# Mutational analysis of a minibinder against a TonB C-terminal domain-containing protein

The target is a TonB C-terminal domain-containing protein from a Verrucomicrobiota bacterium.

Target sequence: MMSQYLVDRSFAALSLVTTLLLCDCSSPNLAIEGNPMPEKQVATYITPVTPPSAYDTPPKFLKGYAPFFPATEAKRRHWGYALVEFSVAADGTTSDIRPITATAYSFAEKAMSAVQDWQFTPARKNGQPVVVRMRMPFTFRS

Starting binder sequence: SFEEWAEEQVEEHKDFPDPEKLKEALEALFDIEGPGSKLNIKEVKQTGKTVTLYYYPNNGDPDEPPKELPVRIFN

Computed backbone of the complex, before any changes:
Amino acid sequence: MMSQYLVDRSFAALSLVTTLLLCDCSSPNLAIEGNPMPEKQVATYITPVTPPSAYDTPPKFLKGYAPFFPATEAKRRHWGYALVEFSVAADGTTSDIRPITATAYSFAEKAMSAVQDWQFTPARKNGQPVVVRMRMPFTFRS
Amino acid sequence: SFEEWAEEQVEEHKDFPDPEKLKEALEALFDIEGPGSKLNIKEVKQTGKTVTLYYYPNNGDPDEPPKELPVRIFN
């Protein structure tokens, strides 16, 4: 049933369906607000600031929630962006959360509030947990 | 790739004084519009802490004015 739109590339009717699928595929960094962040989505978009030489095991996202679209922006725009930077501490909690870029500060504010409650496995060097800094981009859509 | 496209845009806009801030704004655009190899950045301006990109989207009407993306940089 659901495979009818993904059957083949060569069907003539697929030009309209393929366009819809291409427009829908890999909305790359968009999560449903208030829901758990998918682990794979975080792993795909998170990037290290700490050089890889400082650890041999990267931190791994365990759980956390997607940020809410800021109510103050909902009447003015239907999308937003924020990039935030934070430390993953030796206990896997986040700290020192800073905004890097955003399309408005309210998006950065919501992203920082969400990241504050995220949990990771810590990075490790020779079996010992080490603190690392990471960046995570968020795309908002209402 | 983003890195290749960003380096090309930094070279095309080498009169912009802070290439790292330009790259940060370009990253926002790349994340918003998706991997489009042909985003056409017409102009880059900075006002205070905001870098504004003026660009034509991949499937945009060439007769329309460019879109604006203001990106605030927090350092």

All structures and mutation effects described here come from computation, and none has been measured experimentally.

## 1. Ala28→Phe

Ala28, in the binder's second helix, rests against target Tyr81 in the starting design, which is the first reference. With Ala28→Phe, predicted binding is greatly reduced. No reliable complex is obtained, possibly because a phenyl ring cannot fit where a methyl group lets the helix approach Tyr81.

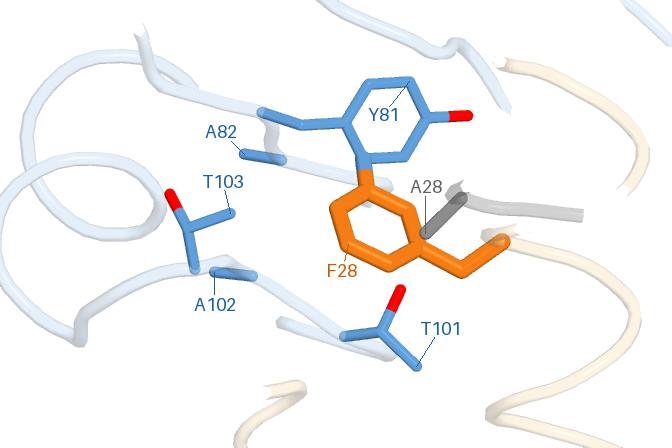
Ala28→Phe, with the old side chain in gray, the new one in orange and target residues, including Tyr81 and Thr101, in blue. Each close-up shows one of several predicted models, with close polar atoms joined by dashes; the discussion ignores those that don't recur across predictions.

## 2. Phe74→Arg

Phe74→Arg replaces a binder loop residue that contacts target Pro99, Ile100, Thr101, Ala102, Tyr105 and Ala108 and shares a backbone hydrogen bond with Ile100. The modelled interaction gets much weaker. The binder can no longer be placed with confidence, and a charged group probably suits this largely nonpolar patch poorly.

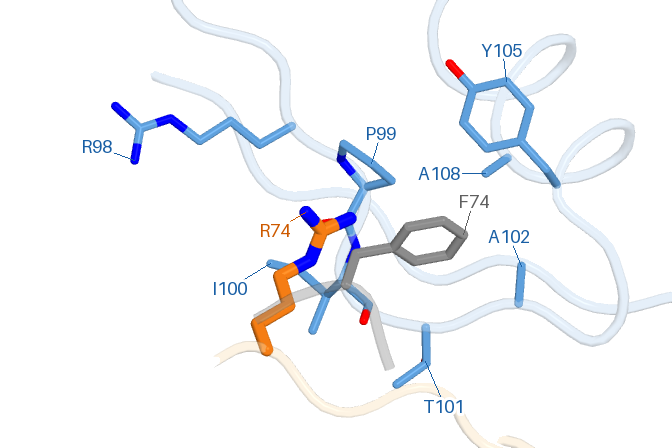
Phe74→Arg overlaid on the earlier pose, near target Pro99, Ile100 and Tyr105.

## 3. Phe74→Val

Phe74→Val puts a small nonpolar side chain where the ring lies between the target's Pro99–Ala102 strand and Tyr105 helix. Computed binding goes down sharply, leaving no dependable binding mode. Hydrophobicity alone seems insufficient, and valine may be too short to span the patch.

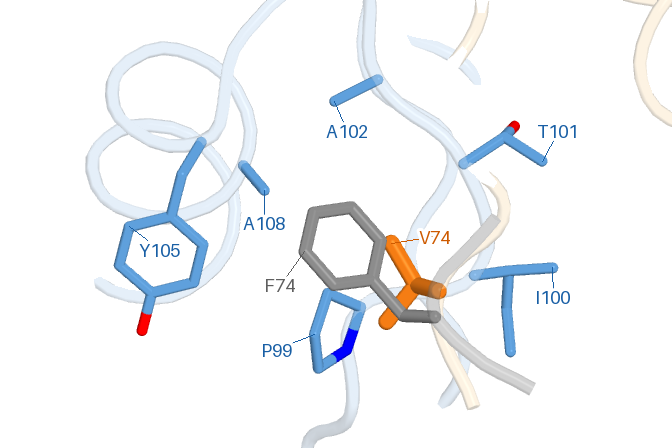
Phe74→Val overlaid on the earlier pose, beside target Pro99, Tyr105 and Ala108.

## 4. Ile73→Ala

Ile73, in the binder's third strand, only grazes target Ile100 and Thr101. The Ile73→Ala variant is expected to be a much weaker binder, and its position on the target is uncertain. Such light contacts do not explain the loss. Isoleucine may instead support the binder's fold or hold the strand in shape.

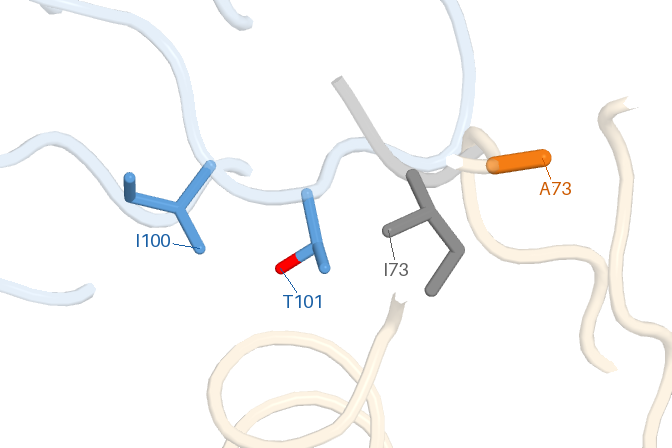
Ile73→Ala overlaid on the earlier pose, with target Ile100 and Thr101.

## 5. Glu33→Tyr

Glu33→Tyr changes a residue of the binder's second helix that has no consistent contact with the target. Predicted binding is improved, and the variant becomes the reference. The binder shifts, and Tyr33 brushes target Ser26 and Pro28. These contacts are marginal, so the gain may owe more to the repositioning or to the removal of a negative charge.

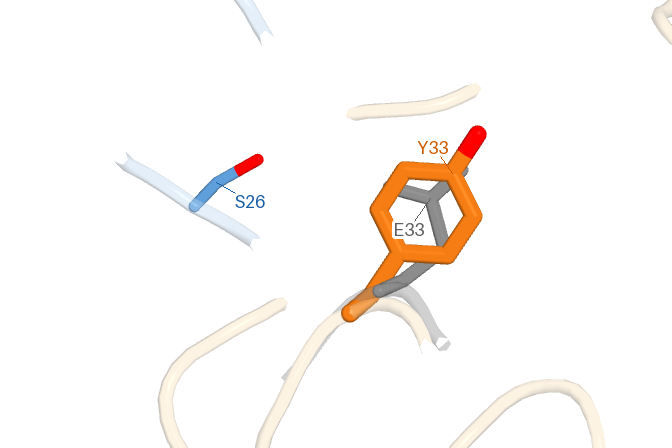
Glu33→Tyr near target Ser26, with the old binder overlaid on the new pose.

## 6. Glu64→Lys

Glu64→Lys reverses the charge of a binder loop residue that lacks a steady partner on the target. Predicted binding is essentially unchanged, and the mutation is not kept. Although the pose moves, Lys64 finds no partner either, which suggests that the sign of the charge here matters little.

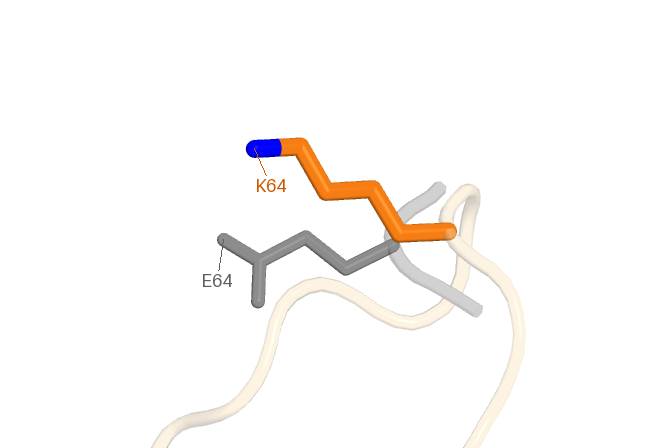
Glu64→Lys, with no target residue near enough to be drawn.

## 7. Ile32→Gln

In the reference, binder Ile32 lies against target Trp79 and Tyr81, and its backbone hydrogen-bonds to target Ser27. Ile32→Gln makes predicted binding weaker. Gln32 retains only the Trp79 contact, and the binder moves. Its Glu24 now meets target Thr101, while its Asp31 gains hydrogen bonds to target Trp79 and Thr139 but loses the hydrogen bond to Tyr81 and the contact with Pro137. The new interactions apparently do not make up for nonpolar packing across the aromatic rings.

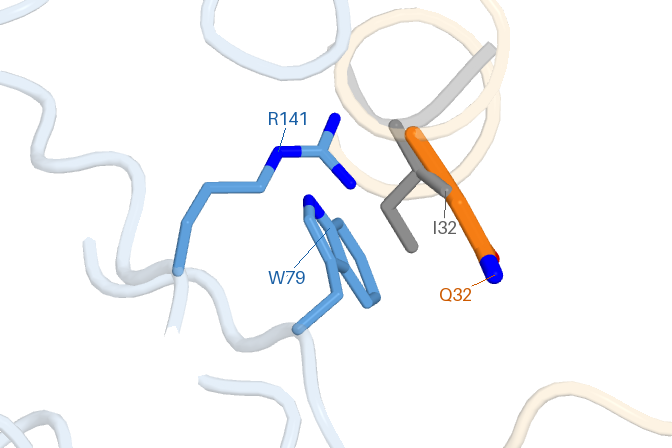
Ile32→Gln near target Trp79 and Arg141, with the old binder overlaid on the new pose.

## 8. Phe74→Gln

Phe74→Gln offers a neutral, polar side chain to the target patch around Pro99, Tyr105 and Ala108 that the ring covers. Computed binding goes down steeply, and no well-defined complex emerges. A flexible amide probably fills this space poorly and is costly to remove from water.

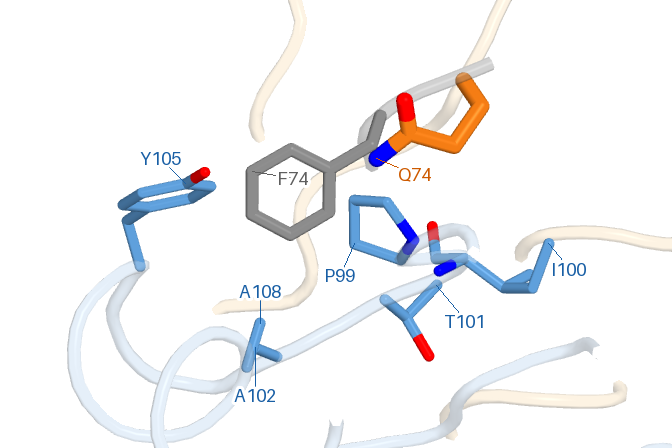
Phe74→Gln overlaid on the earlier pose, near target Pro99, Ala102 and Tyr105.

## 9. Ala28→Phe with Tyr33 present

Ala28→Phe recurs, now in the reference carrying Tyr33, where binder Ala28 still touches target Tyr81. Predicted binding is again far weaker, with no trustworthy placement. The shift that accompanies Tyr33 does not appear to open room for a ring.

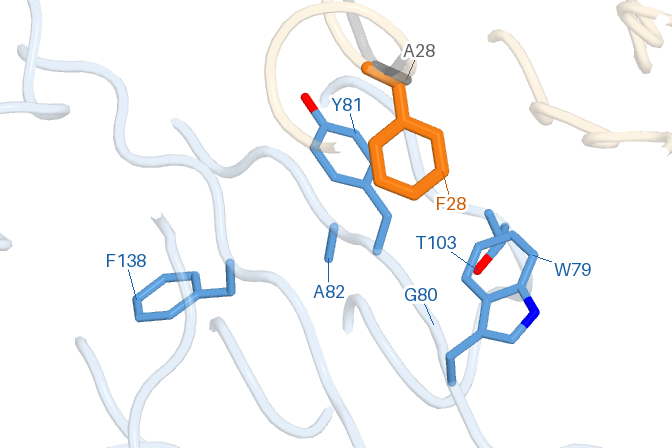
Ala28→Phe overlaid on the earlier pose, with target Trp79, Tyr81 and Phe138.

## 10. Ala28→Thr

Ala28→Thr enlarges the side chain facing target Tyr81 more modestly and adds a hydroxyl. The modelled interaction gets much weaker, and the binding mode is unresolved. Even a small branch may crowd this contact, and threonine is also less favorable than alanine in a helix.

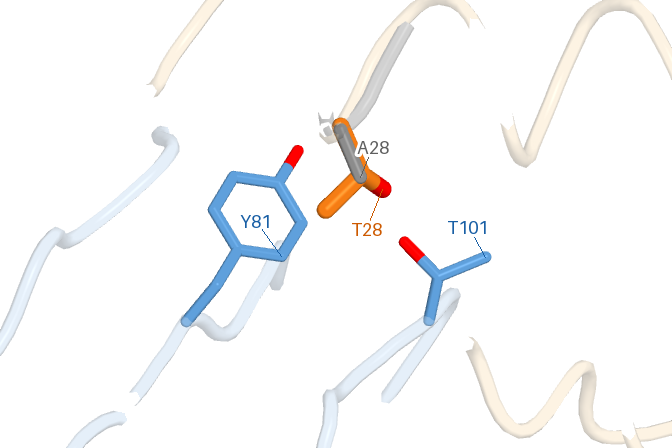
Ala28→Thr overlaid on the earlier pose, beside target Tyr81 and Thr101.

## 11. Phe74→Tyr

Phe74→Tyr adds a hydroxyl to the ring that touches target Pro99–Ala102, Tyr105 and Ala108. Predicted binding is about the same, and the reference keeps Phe74. Tyr74 preserves the backbone bond to Ile100 and most of the packing, losing Ala108 but gaining a hydrogen bond to the Tyr105 backbone. The shared aromatic ring probably accounts for the tolerance, with the smaller changes roughly cancelling.

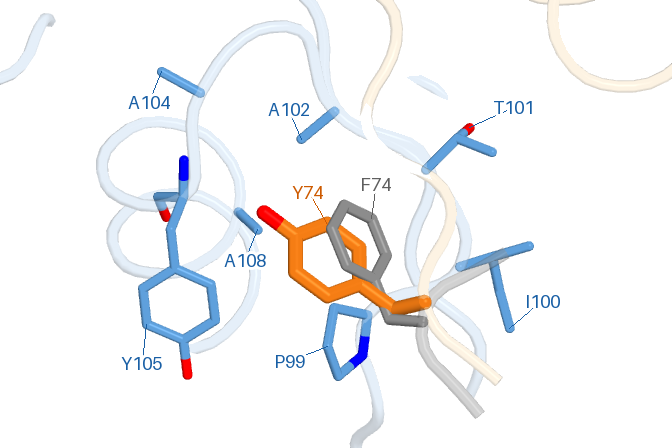
Phe74→Tyr among target Pro99, Ile100, Tyr105 and Ala108.

## 12. Ala28→Gln

Ala28→Gln replaces the methyl group against target Tyr81 with a longer, polar side chain that is well suited to helices. The variant is expected to be a far weaker binder and has no reliable pose. Taken with phenylalanine and threonine, this points to limited space as the likely common cause.

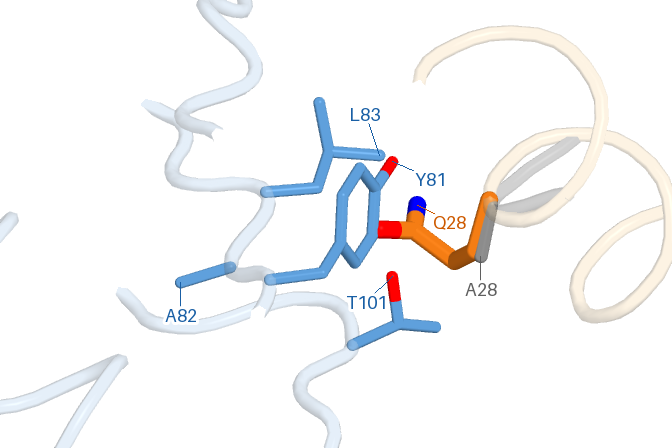
Ala28→Gln overlaid on the earlier pose, near target Tyr81, Leu83 and Thr101.

## 13. Arg72→Pro

Arg72, in the binder's third strand, pairs with target Ala102 through a hydrogen bond between their backbones. With Arg72→Pro, predicted binding is severely reduced, and the complex cannot be modelled with confidence. Proline has no backbone NH and fits regular strands poorly, so it probably disrupts the pairing.

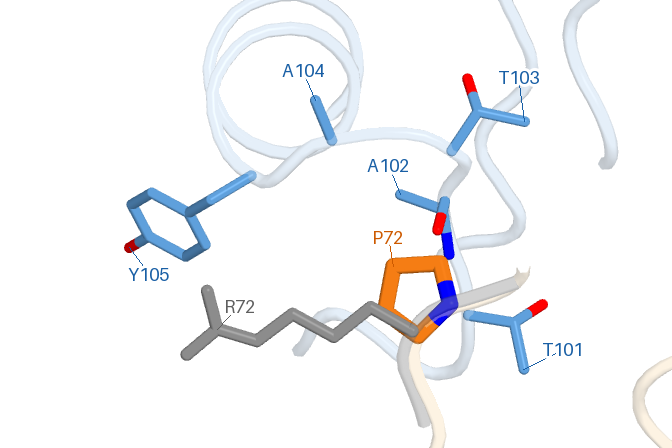
Arg72→Pro overlaid on the earlier pose, alongside target Thr101 to Tyr105.

## 14. Glu27→Asp

Glu27→Asp shortens an acidic side chain in the binder's second helix that only just reaches target Tyr81 and Leu83. Computed binding goes down. The pose changes and Asp27 forms a salt bridge with target Arg9, so the contacts alone do not account for the decline. Aspartate's lower helix propensity, or the movement itself, may outweigh the new ion pair.

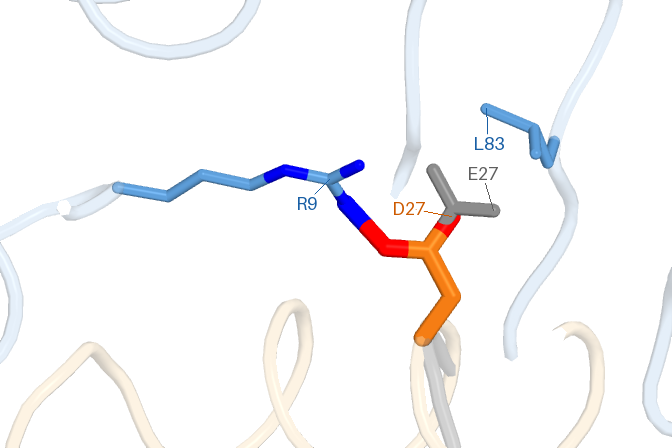
Glu27→Asp near target Arg9 and Leu83, with the old binder overlaid on the new pose.

## 15. Arg72→Ile

Arg72→Ile places a branched, nonpolar side chain on a binder residue whose only steady contact is its backbone bond to target Ala102. The modelled interaction gets stronger, and Ile72 joins Tyr33 in the reference. In a shifted pose, Ile72 keeps that bond and also settles against target Ala104 and Tyr105. The added packing and isoleucine's preference for strands are both plausible contributors.

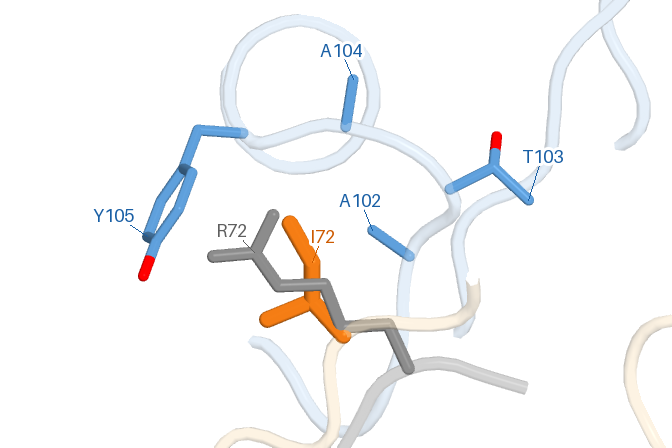
Arg72→Ile with target Ala102, Thr103, Ala104 and Tyr105.

## 16. Phe74→Ile

With Ile72 in place, Phe74→Ile substitutes an aliphatic group for the ring that still covers target Pro99–Ala102, Tyr105 and Ala108. Predicted binding is weaker, so Phe74 stays. Ile74 holds the backbone bond to Ile100 and part of the packing but no longer reaches Ala102 or Ala108. As the binder moves, its Asn75 gains a backbone bond to target Ile100 and its Leu69 loses contact with target Thr103. Incomplete coverage of the patch is the likely cost. The loss is milder than with valine, although the two were tested in different references.

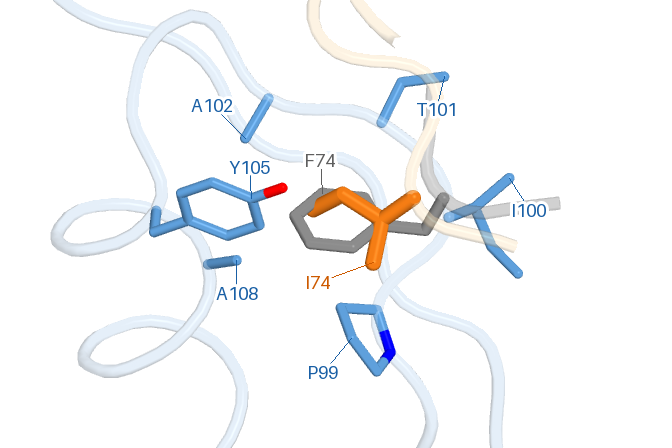
Phe74→Ile among target Pro99, Ala102, Tyr105 and Ala108.

## Final design and the target's preferences

The best design carries Glu33→Tyr and Arg72→Ile. It has a confidently modelled interface and is expected to be a much stronger binder than the starting design.

Final binder sequence: SFEEWAEEQVEEHKDFPDPEKLKEALEALFDIYGPGSKLNIKEVKQTGKTVTLYYYPNNGDPDEPPKELPVIIFN

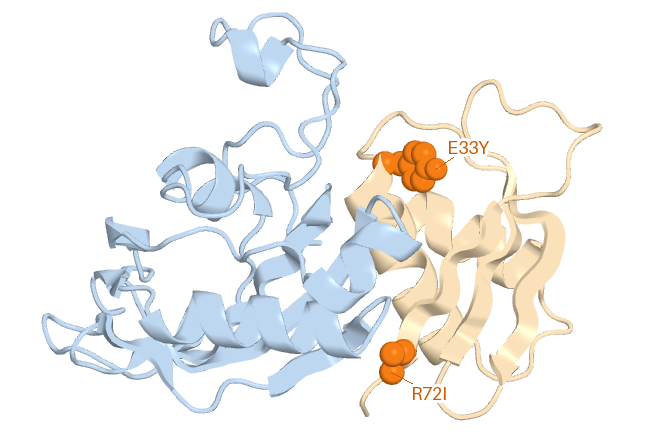
The final complex, with the target in pale blue, the binder in pale orange and the side chains that differ from the start as orange spheres.

The predictions favor a binder strand that pairs with the target's strand, with backbone hydrogen bonds from binder positions 72 and 74 to target Ala102 and Ile100. Position 74 does best with an aromatic ring, either Phe or Tyr, while the charged, amide and smaller aliphatic side chains tried there all lower computed binding. Position 72 benefits from a nonpolar strand former such as Ile against target Ala104 and Tyr105, and proline there is strongly disfavored. Binder Ile73 is worth retaining despite its slight contact. Binder Leu69 and Val71 also contribute packing but remain untested.

On the binder's second helix, the predictions favor the small Ala28 against target Tyr81 and the hydrophobic Ile32 across target Trp79 and Tyr81, alongside the hydrogen bond from binder Asp31 to Tyr81. Larger residues at position 28 and a polar amide at position 32 are best avoided. At the edge of the interface, Tyr is preferred to Glu at binder position 33, and Glu to Asp at position 27. Overall, close nonpolar fit and intact strand pairing appear to matter most, since none of the variants that gain a hydrogen bond or salt bridge improves predicted binding.